Researcher: How does a binder cover a surface where hydrophobic side chains lie among polar and positively charged ones? That is the problem posed by this site on an archaeal cytochrome oxidase subunit II copper A binding domain-containing protein.

The target is: MAIILSSVAFESFQAIALYNSKLNDPNAIHVSVTAQRFSWSFNCTSGCGVAGVLTVPHNTTVILDITSIDVFHSFGIPALRVKADAIPGRTNTIWFSAPVGTYRIQCYELCGNGHAFMIAKLNVV

The starting minibinder is: SSYEIKQVSEEEAKELPKGKVLYEITDTLTPTFKDDDGEYTRTLESTVIYDKDGNIYVRNKSTIYDKDGNIVSEKEKFLVFKKQ

Modelled complex:
Amino acid sequence: MAIILSSVAFESFQAIALYNSKLNDPNAIHVSVTAQRFSWSFNCTSGCGVAGVLTVPHNTTVILDITSIDVFHSFGIPALRVKADAIPGRTNTIWFSAPVGTYRIQCYELCGNGHAFMIAKLNVV
Amino acid sequence: SSYEIKQVSEEEAKELPKGKVLYEITDTLTPTFKDDDGEYTRTLESTVIYDKDGNIYVRNKSTIYDKDGNIVSEKEKFLVFKKQ
């Protein structure tokens, strides 16, 4: 019993340490993600996004700072199992890394009539 | 490895290296979204060039059409991911 509880605590500590390690990666690309009905905006210092396309290099830590300017949305990249809420007045920070490919970005939260059309593309190069 | 990311103008993109092209990836995404003026369609096209030094050159083109098929917006962006 005690060994099982210690194992769960150890795994949780490892997950937090990995998360912090990735957020401190000096080679990471930082992207601000802003949700609004009914689109995603991507901004990084060097202009990595244009009208619904986020372009990042492969095998690189991408840090997403995700928020909304209107209602609750949920940012998602299903193929990478990436999900984070986009909440007005709050920033949620997540990370991912991916191999070369194109990936669908979508909204996981009902946000109005155009919810199903809130689609963007992740282009990993 | 890390990359330095630079958005370049179309004029600067014409002077990018014409070295060996390793891959060219073109993708079209046609999302539909609604607003007060009706439904719009967006096509997204990416052309990617890898050089022998590991630099990545990307042309992203986004075109938005109205419900009648007229172009409402057309934008191109050129990015260079320079290997460090």

Modeller: It has to bury the greasy parts without stranding polar groups. All structures and outcomes here are computed predictions, not laboratory measurements. Each variant carries substitutions in the binder and is compared with the reference, the best design so far.

Researcher: What does p.Ile5Asp do in the binder's first strand?

Modeller: It ranks about the same, so the reference stays. Ile5 touches target Ile29 and Ser46, with a backbone hydrogen bond to the latter. Aspartate only rests against that serine, and binder Gln7 loses its backbone bond to it too. These contacts seem dispensable here.

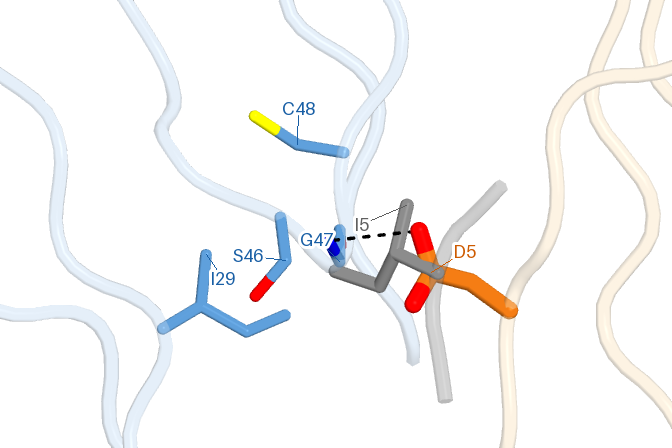
Binder p.Ile5Asp near target Ile29 and Ser46, with the old side chain gray, the new one orange and target residues blue. Each close-up shows one of several predicted models, with close polar atoms joined by dashes; the text follows the consensus of the predictions, so the two can differ.

Researcher: And p.Ser46Thr, in the third strand?

Modeller: Predicted binding is essentially unchanged, and serine stays. Binder Ser46 hydrogen-bonds to target Asn123. Threonine keeps that bond and adds one to target Lys121, with no evident net benefit.

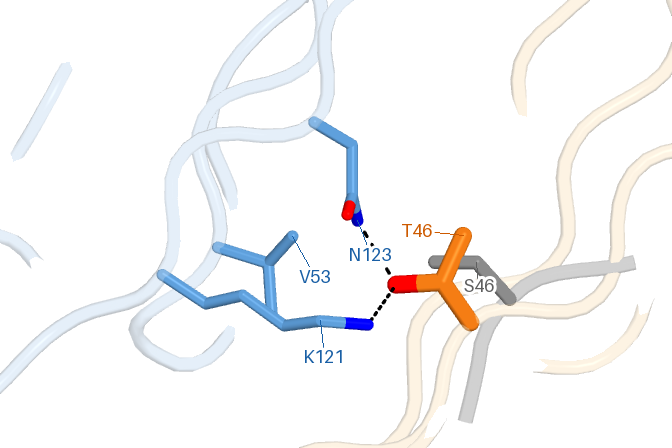
Binder p.Ser46Thr beside target Val53, Lys121 and Asn123.

Researcher: What about p.Phe81Thr in the fifth strand?

Modeller: The variant is less likely to bind, by the model. Phe81 lies against target Thr55, Val56 and Pro57. The variant cannot be placed reliably, so its contacts are unknown, but a small polar side chain probably cannot cover the patch as the ring does.

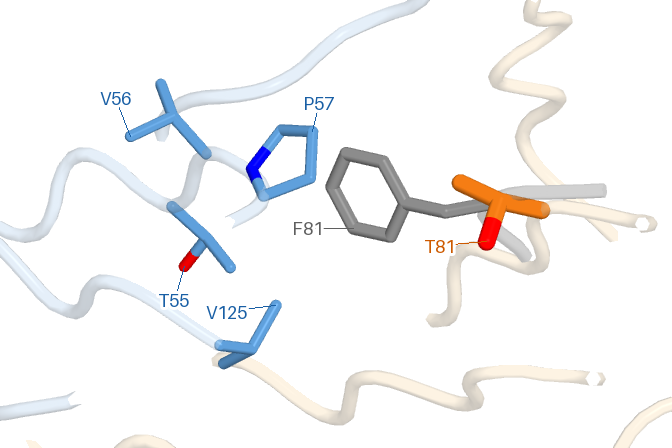
Binder p.Phe81Thr, laid onto the earlier design's pose, near target Thr55, Val56 and Pro57.

Researcher: In that same strand, how does p.Lys75Glu fare?

Modeller: It ranks far higher and becomes the reference. Lys75 only grazes target Val50, whereas glutamate settles against target Ala51. Elsewhere, binder Leu29, Asp36 and Leu44 gain contacts with target Arg104, Asn113 and Gly52, respectively. Glutamate forms no salt bridge with the target, so the charge reversal may work by changing how the whole sheet sits.

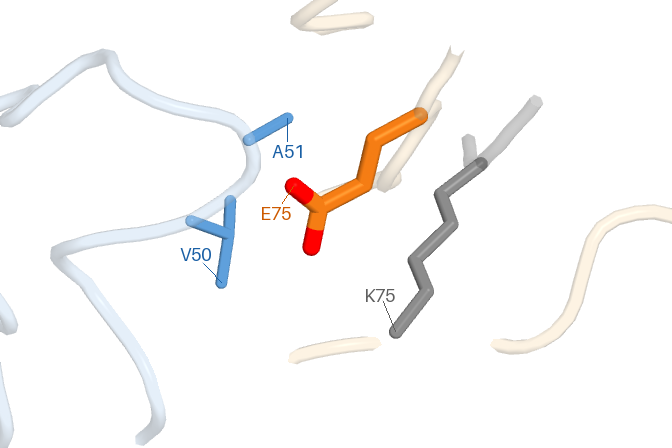
Binder p.Lys75Glu beside target Val50 and Ala51.

Researcher: With Glu75 in place, what comes of p.Ser46Ala?

Modeller: The modelled interaction gets much weaker. In this reference, binder Ser46 hydrogen-bonds to target Lys121 and Asn123, which alanine hardly reaches. Binder Leu29 also loses its hold on target Arg104 and Lys121. Since threonine is tolerated in the starting design, the missing hydroxyl is a likely cause.

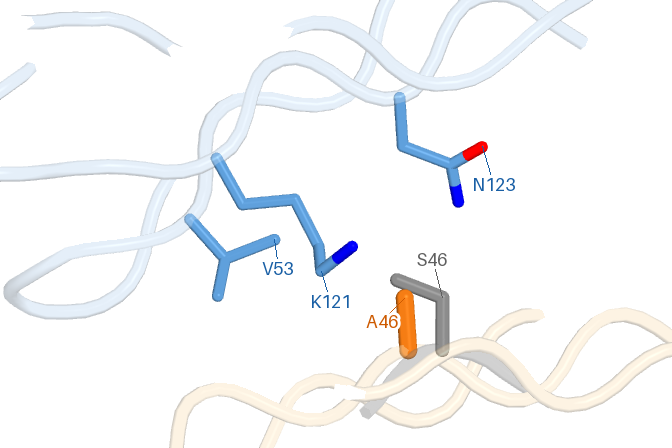
Binder p.Ser46Ala facing target Val53, Lys121 and Asn123.

Researcher: What happens with p.Val48Thr, further along the third strand?

Modeller: This substitution is predicted to improve binding and is carried forward. Val48 rests on target Val125, while threonine only brushes target Asn123 and Val125. The contacts don't explain the gain, though a polar group of similar size may suit a partly exposed position.

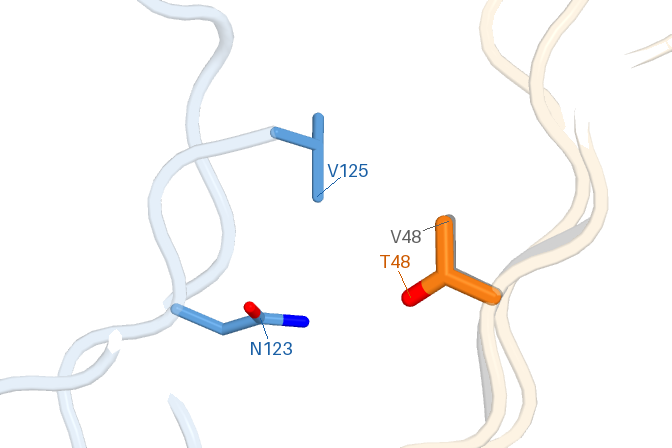
Binder p.Val48Thr near target Asn123 and Val125.

Researcher: How about p.Leu29Glu in the second strand?

Modeller: It is predicted to bind worse. Leu29 lies along target Arg104 and Lys121, and glutamate forms salt bridges with both, but binder Ser46 loses its bond to that lysine. Arginine and lysine have long hydrocarbon stems, and covering those may be worth more than pairing with their charged tips.

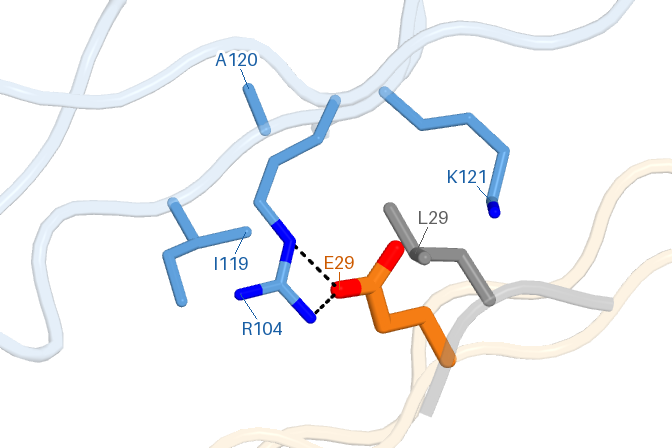
Binder p.Leu29Glu beside target Arg104 and Lys121.

Researcher: And p.Asp27Trp, nearby in that strand?

Modeller: That variant ranks far lower. Asp27 makes a hydrogen bond to target Thr102 and a salt bridge to target Lys121. Tryptophan spreads over both, plus target Val53 and Asn123, but makes neither polar interaction, and binder Ser46 loses its bond to the lysine. Broader coverage apparently cannot replace that pairing.

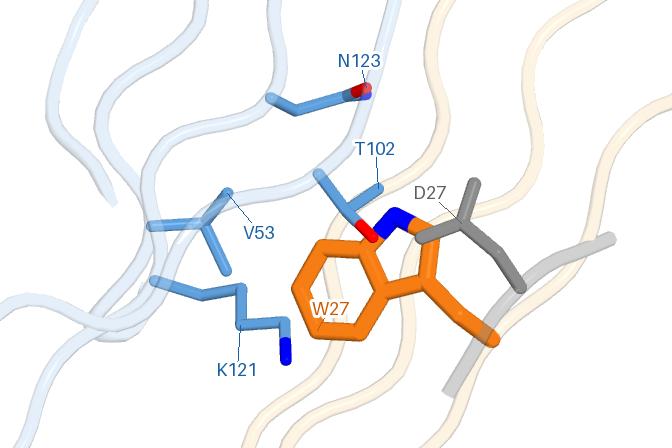
Binder p.Asp27Trp among target Val53, Thr102, Lys121 and Asn123.

Researcher: What does p.Leu29Asp give?

Modeller: A weaker modelled interaction, so leucine stays. Aspartate trades leucine's packing for a salt bridge to target Arg104 alone, and the bond from binder Ser46 to target Lys121 again disappears. Both acids lose to leucine, which suggests that the trouble is charge more than length.

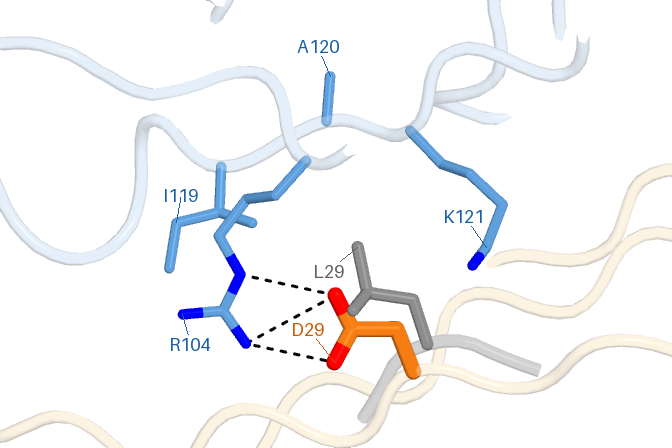
Binder p.Leu29Asp near target Arg104, Ile119 and Lys121.

Researcher: How does p.Ser46Thr compare against the current reference?

Modeller: Here it ranks lower. Serine and threonine both hydrogen-bond to target Lys121, but with threonine, binder Arg42 loses its bond to the backbone of target Ile119. The extra methyl may nudge the sheet. A substitution that is neutral in one background need not be neutral in another.

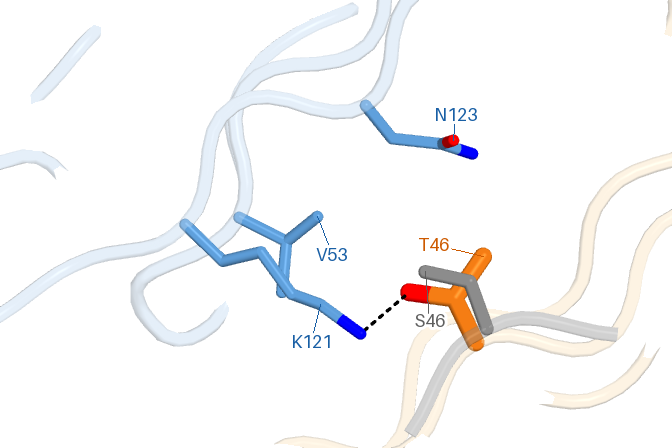
Binder p.Ser46Thr with target Val53, Lys121 and Asn123.

Researcher: Back in the first strand, what about p.Ile5His?

Modeller: The model makes it much less likely to bind. In this reference, Ile5 touches target Ser46. Histidine keeps that contact, adds a hydrogen bond to the serine and reaches target Ile29. Those contacts don't account for the drop, and since aspartate is tolerated in the starting design, polarity alone is a poor explanation.

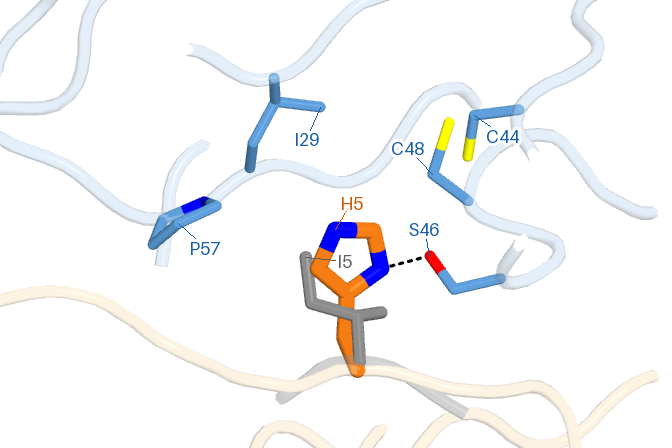
Binder p.Ile5His near target Ile29, Ser46 and Pro57.

Researcher: What about p.Pro31Gln and p.Ser62Asn together, in the second and fourth strands?

Modeller: The pair is predicted to bind better, and both enter the reference. Gln31 keeps proline's contact with target Ile119 and adds a hydrogen bond to target Arg104. Asn62 touches target Ala51, as serine does. Binder Arg42 and Leu44 now lean on target Ile119, although Arg42 gives up its backbone bond there. Glutamine generally suits a strand better than proline, but neither substitution can be credited separately.

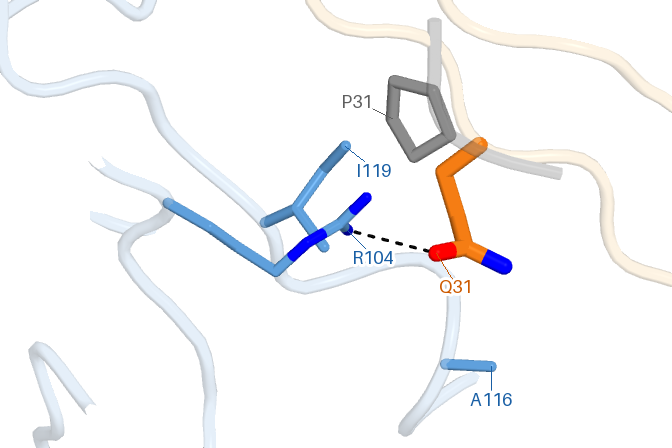
Binder p.Pro31Gln beside target Arg104, Ala116 and Ile119.

Researcher: And p.Phe33Ile, in the second strand, combined with p.Glu75Lys?

Modeller: Together they are predicted to impair binding, and neither is kept. Ile33 touches target Ala116 and Phe117, as phenylalanine does, while Lys75 scarcely reaches target Ala51, where glutamate rests. Binder Gln31 switches its bond from target Arg104 to the backbone of target Ala116. The earlier result at position 75 makes lysine a suspect, but this variant cannot apportion the loss.

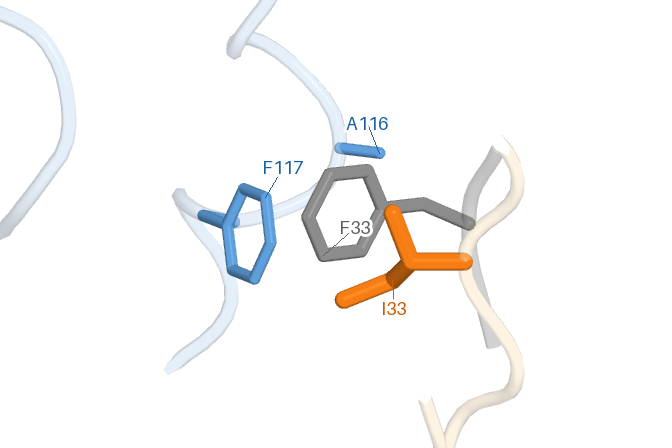
Binder p.Phe33Ile against target Ala116 and Phe117.

Researcher: What is the effect of p.Leu79Ile in the fifth strand?

Modeller: It ranks lower. Leu79 contacts Cys48 and Val50 in a target loop, and isoleucine keeps only the cysteine. Binder Phe33 and Ile64 also come away from target Phe117. The two side chains are equally large and similarly greasy, so the position of the branch probably matters.

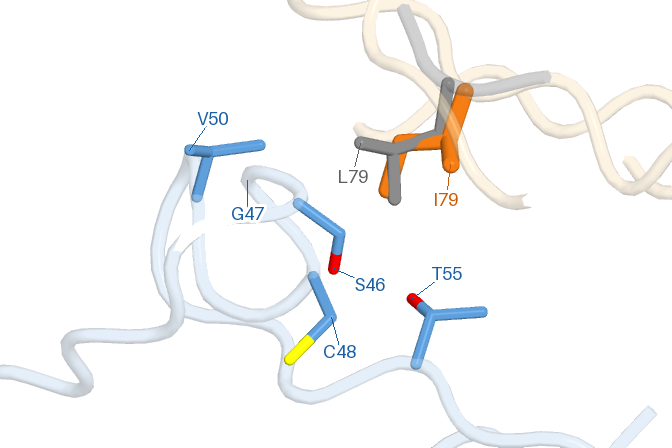
Binder p.Leu79Ile near target Cys48, Val50 and Thr55.

Researcher: How does p.Leu44Val fare in the third strand?

Modeller: Predicted binding is far worse. Leu44 reaches target Gly52, Ile119, Ala120 and Lys121, whereas valine touches only the lysine. Binder Leu29 and Gln31 both lose target Arg104. The shorter side chain seems to underfill a central spot, unsettling its neighbours.

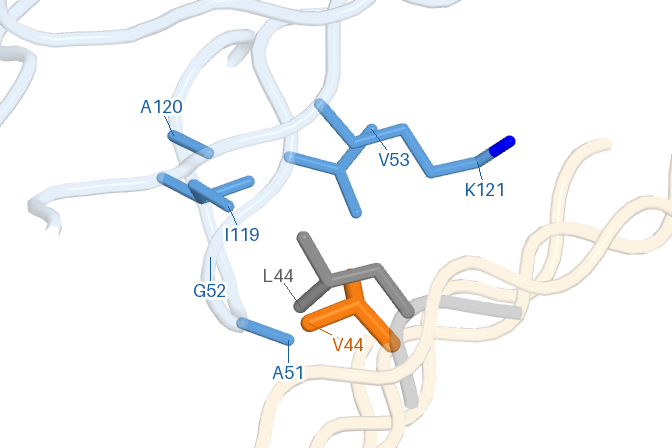
Binder p.Leu44Val among target Gly52, Ile119, Ala120 and Lys121.

Researcher: What about p.Asp36Asn, in a binder loop?

Modeller: The ranking hardly moves, and the reference stands. Asp36 only skims target Asn113 here, and asparagine has no consistent partner. This peripheral charge appears to matter little.

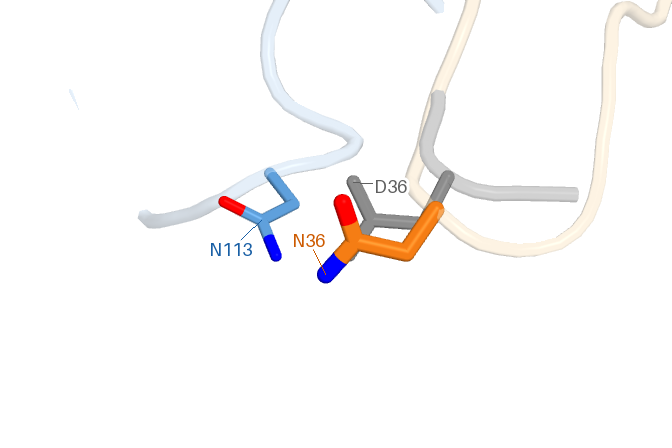
Binder p.Asp36Asn near target Asn113.

Researcher: And p.Glu75Asn?

Modeller: The modelled interaction gets weaker. Glutamate's contact with target Ala51 gives way to a faint one with target Val50. Binder Gln31 loses target Arg104, and binder Phe33 shifts from target Phe117 to target Phe38. Merely avoiding lysine thus seems insufficient, and glutamate's charge, its reach or both may contribute.

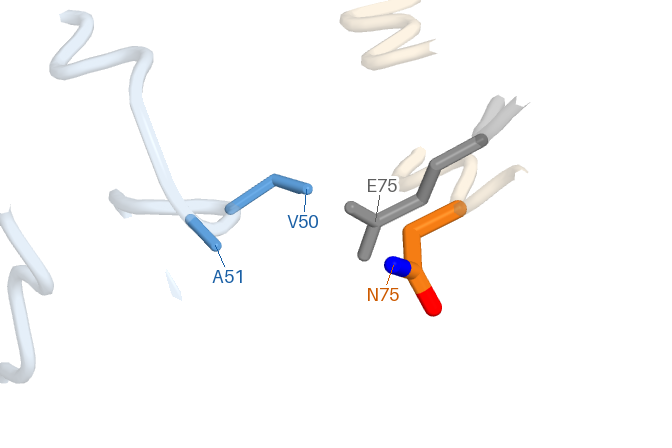
Binder p.Glu75Asn beside target Val50 and Ala51.

Researcher: What does p.Asp27Leu do?

Modeller: By the model, it is far less likely to bind. Leucine still touches target Thr102 but cannot hydrogen-bond to it or pair with target Lys121, and binder Ser46 loses its bond to that lysine. As with tryptophan, a hydrophobic replacement seems to dismantle a polar network.

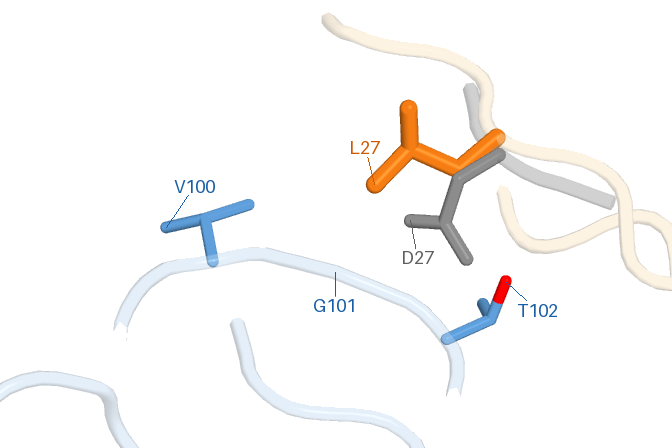
Binder p.Asp27Leu, with the old binder laid onto the new pose, near target Val100, Gly101 and Thr102.

Researcher: Which design comes out best overall?

Modeller: The one carrying p.Pro31Gln, p.Val48Thr, p.Ser62Asn and p.Lys75Glu. It ranks far higher than the start, and its interface is predicted with confidence.

Its sequence is: SSYEIKQVSEEEAKELPKGKVLYEITDTLTQTFKDDDGEYTRTLESTTIYDKDGNIYVRNKNTIYDKDGNIVSEEEKFLVFKKQ

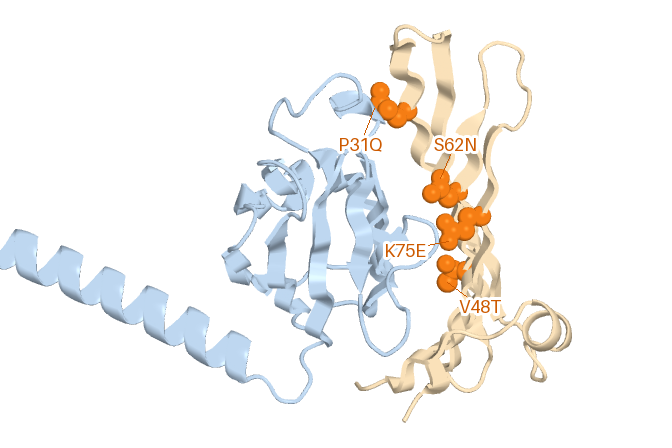
The final complex, with the target pale blue, the binder pale orange and side chains that differ from the start as orange spheres.

Researcher: So what does this target want from a binder?

Modeller: The predictions favor a sheet that combines well-fitted hydrophobic side chains with a small polar network. Around target Lys121, they favor binder Asp27 for the salt bridge, Ser46 for a small hydroxyl, and Leu29 and Leu44 for nonpolar cover. Binder Leu79 suits the target loop at Cys48 and Val50, and the ring of binder Phe81 suits the target stretch from Thr55 to Pro57.

They also prefer glutamate at binder position 75, threonine at 48, and Gln31 with Asn62 as a pair, while position 36 accepts either aspartate or asparagine. In the binder, they argue against hydrophobic residues at 27, acids at 29, alanine or threonine at 46, histidine at 5, and lysine or asparagine at 75. At 44, 79 and 81, they favor keeping the reach of leucine or phenylalanine over side chains that branch next to the backbone.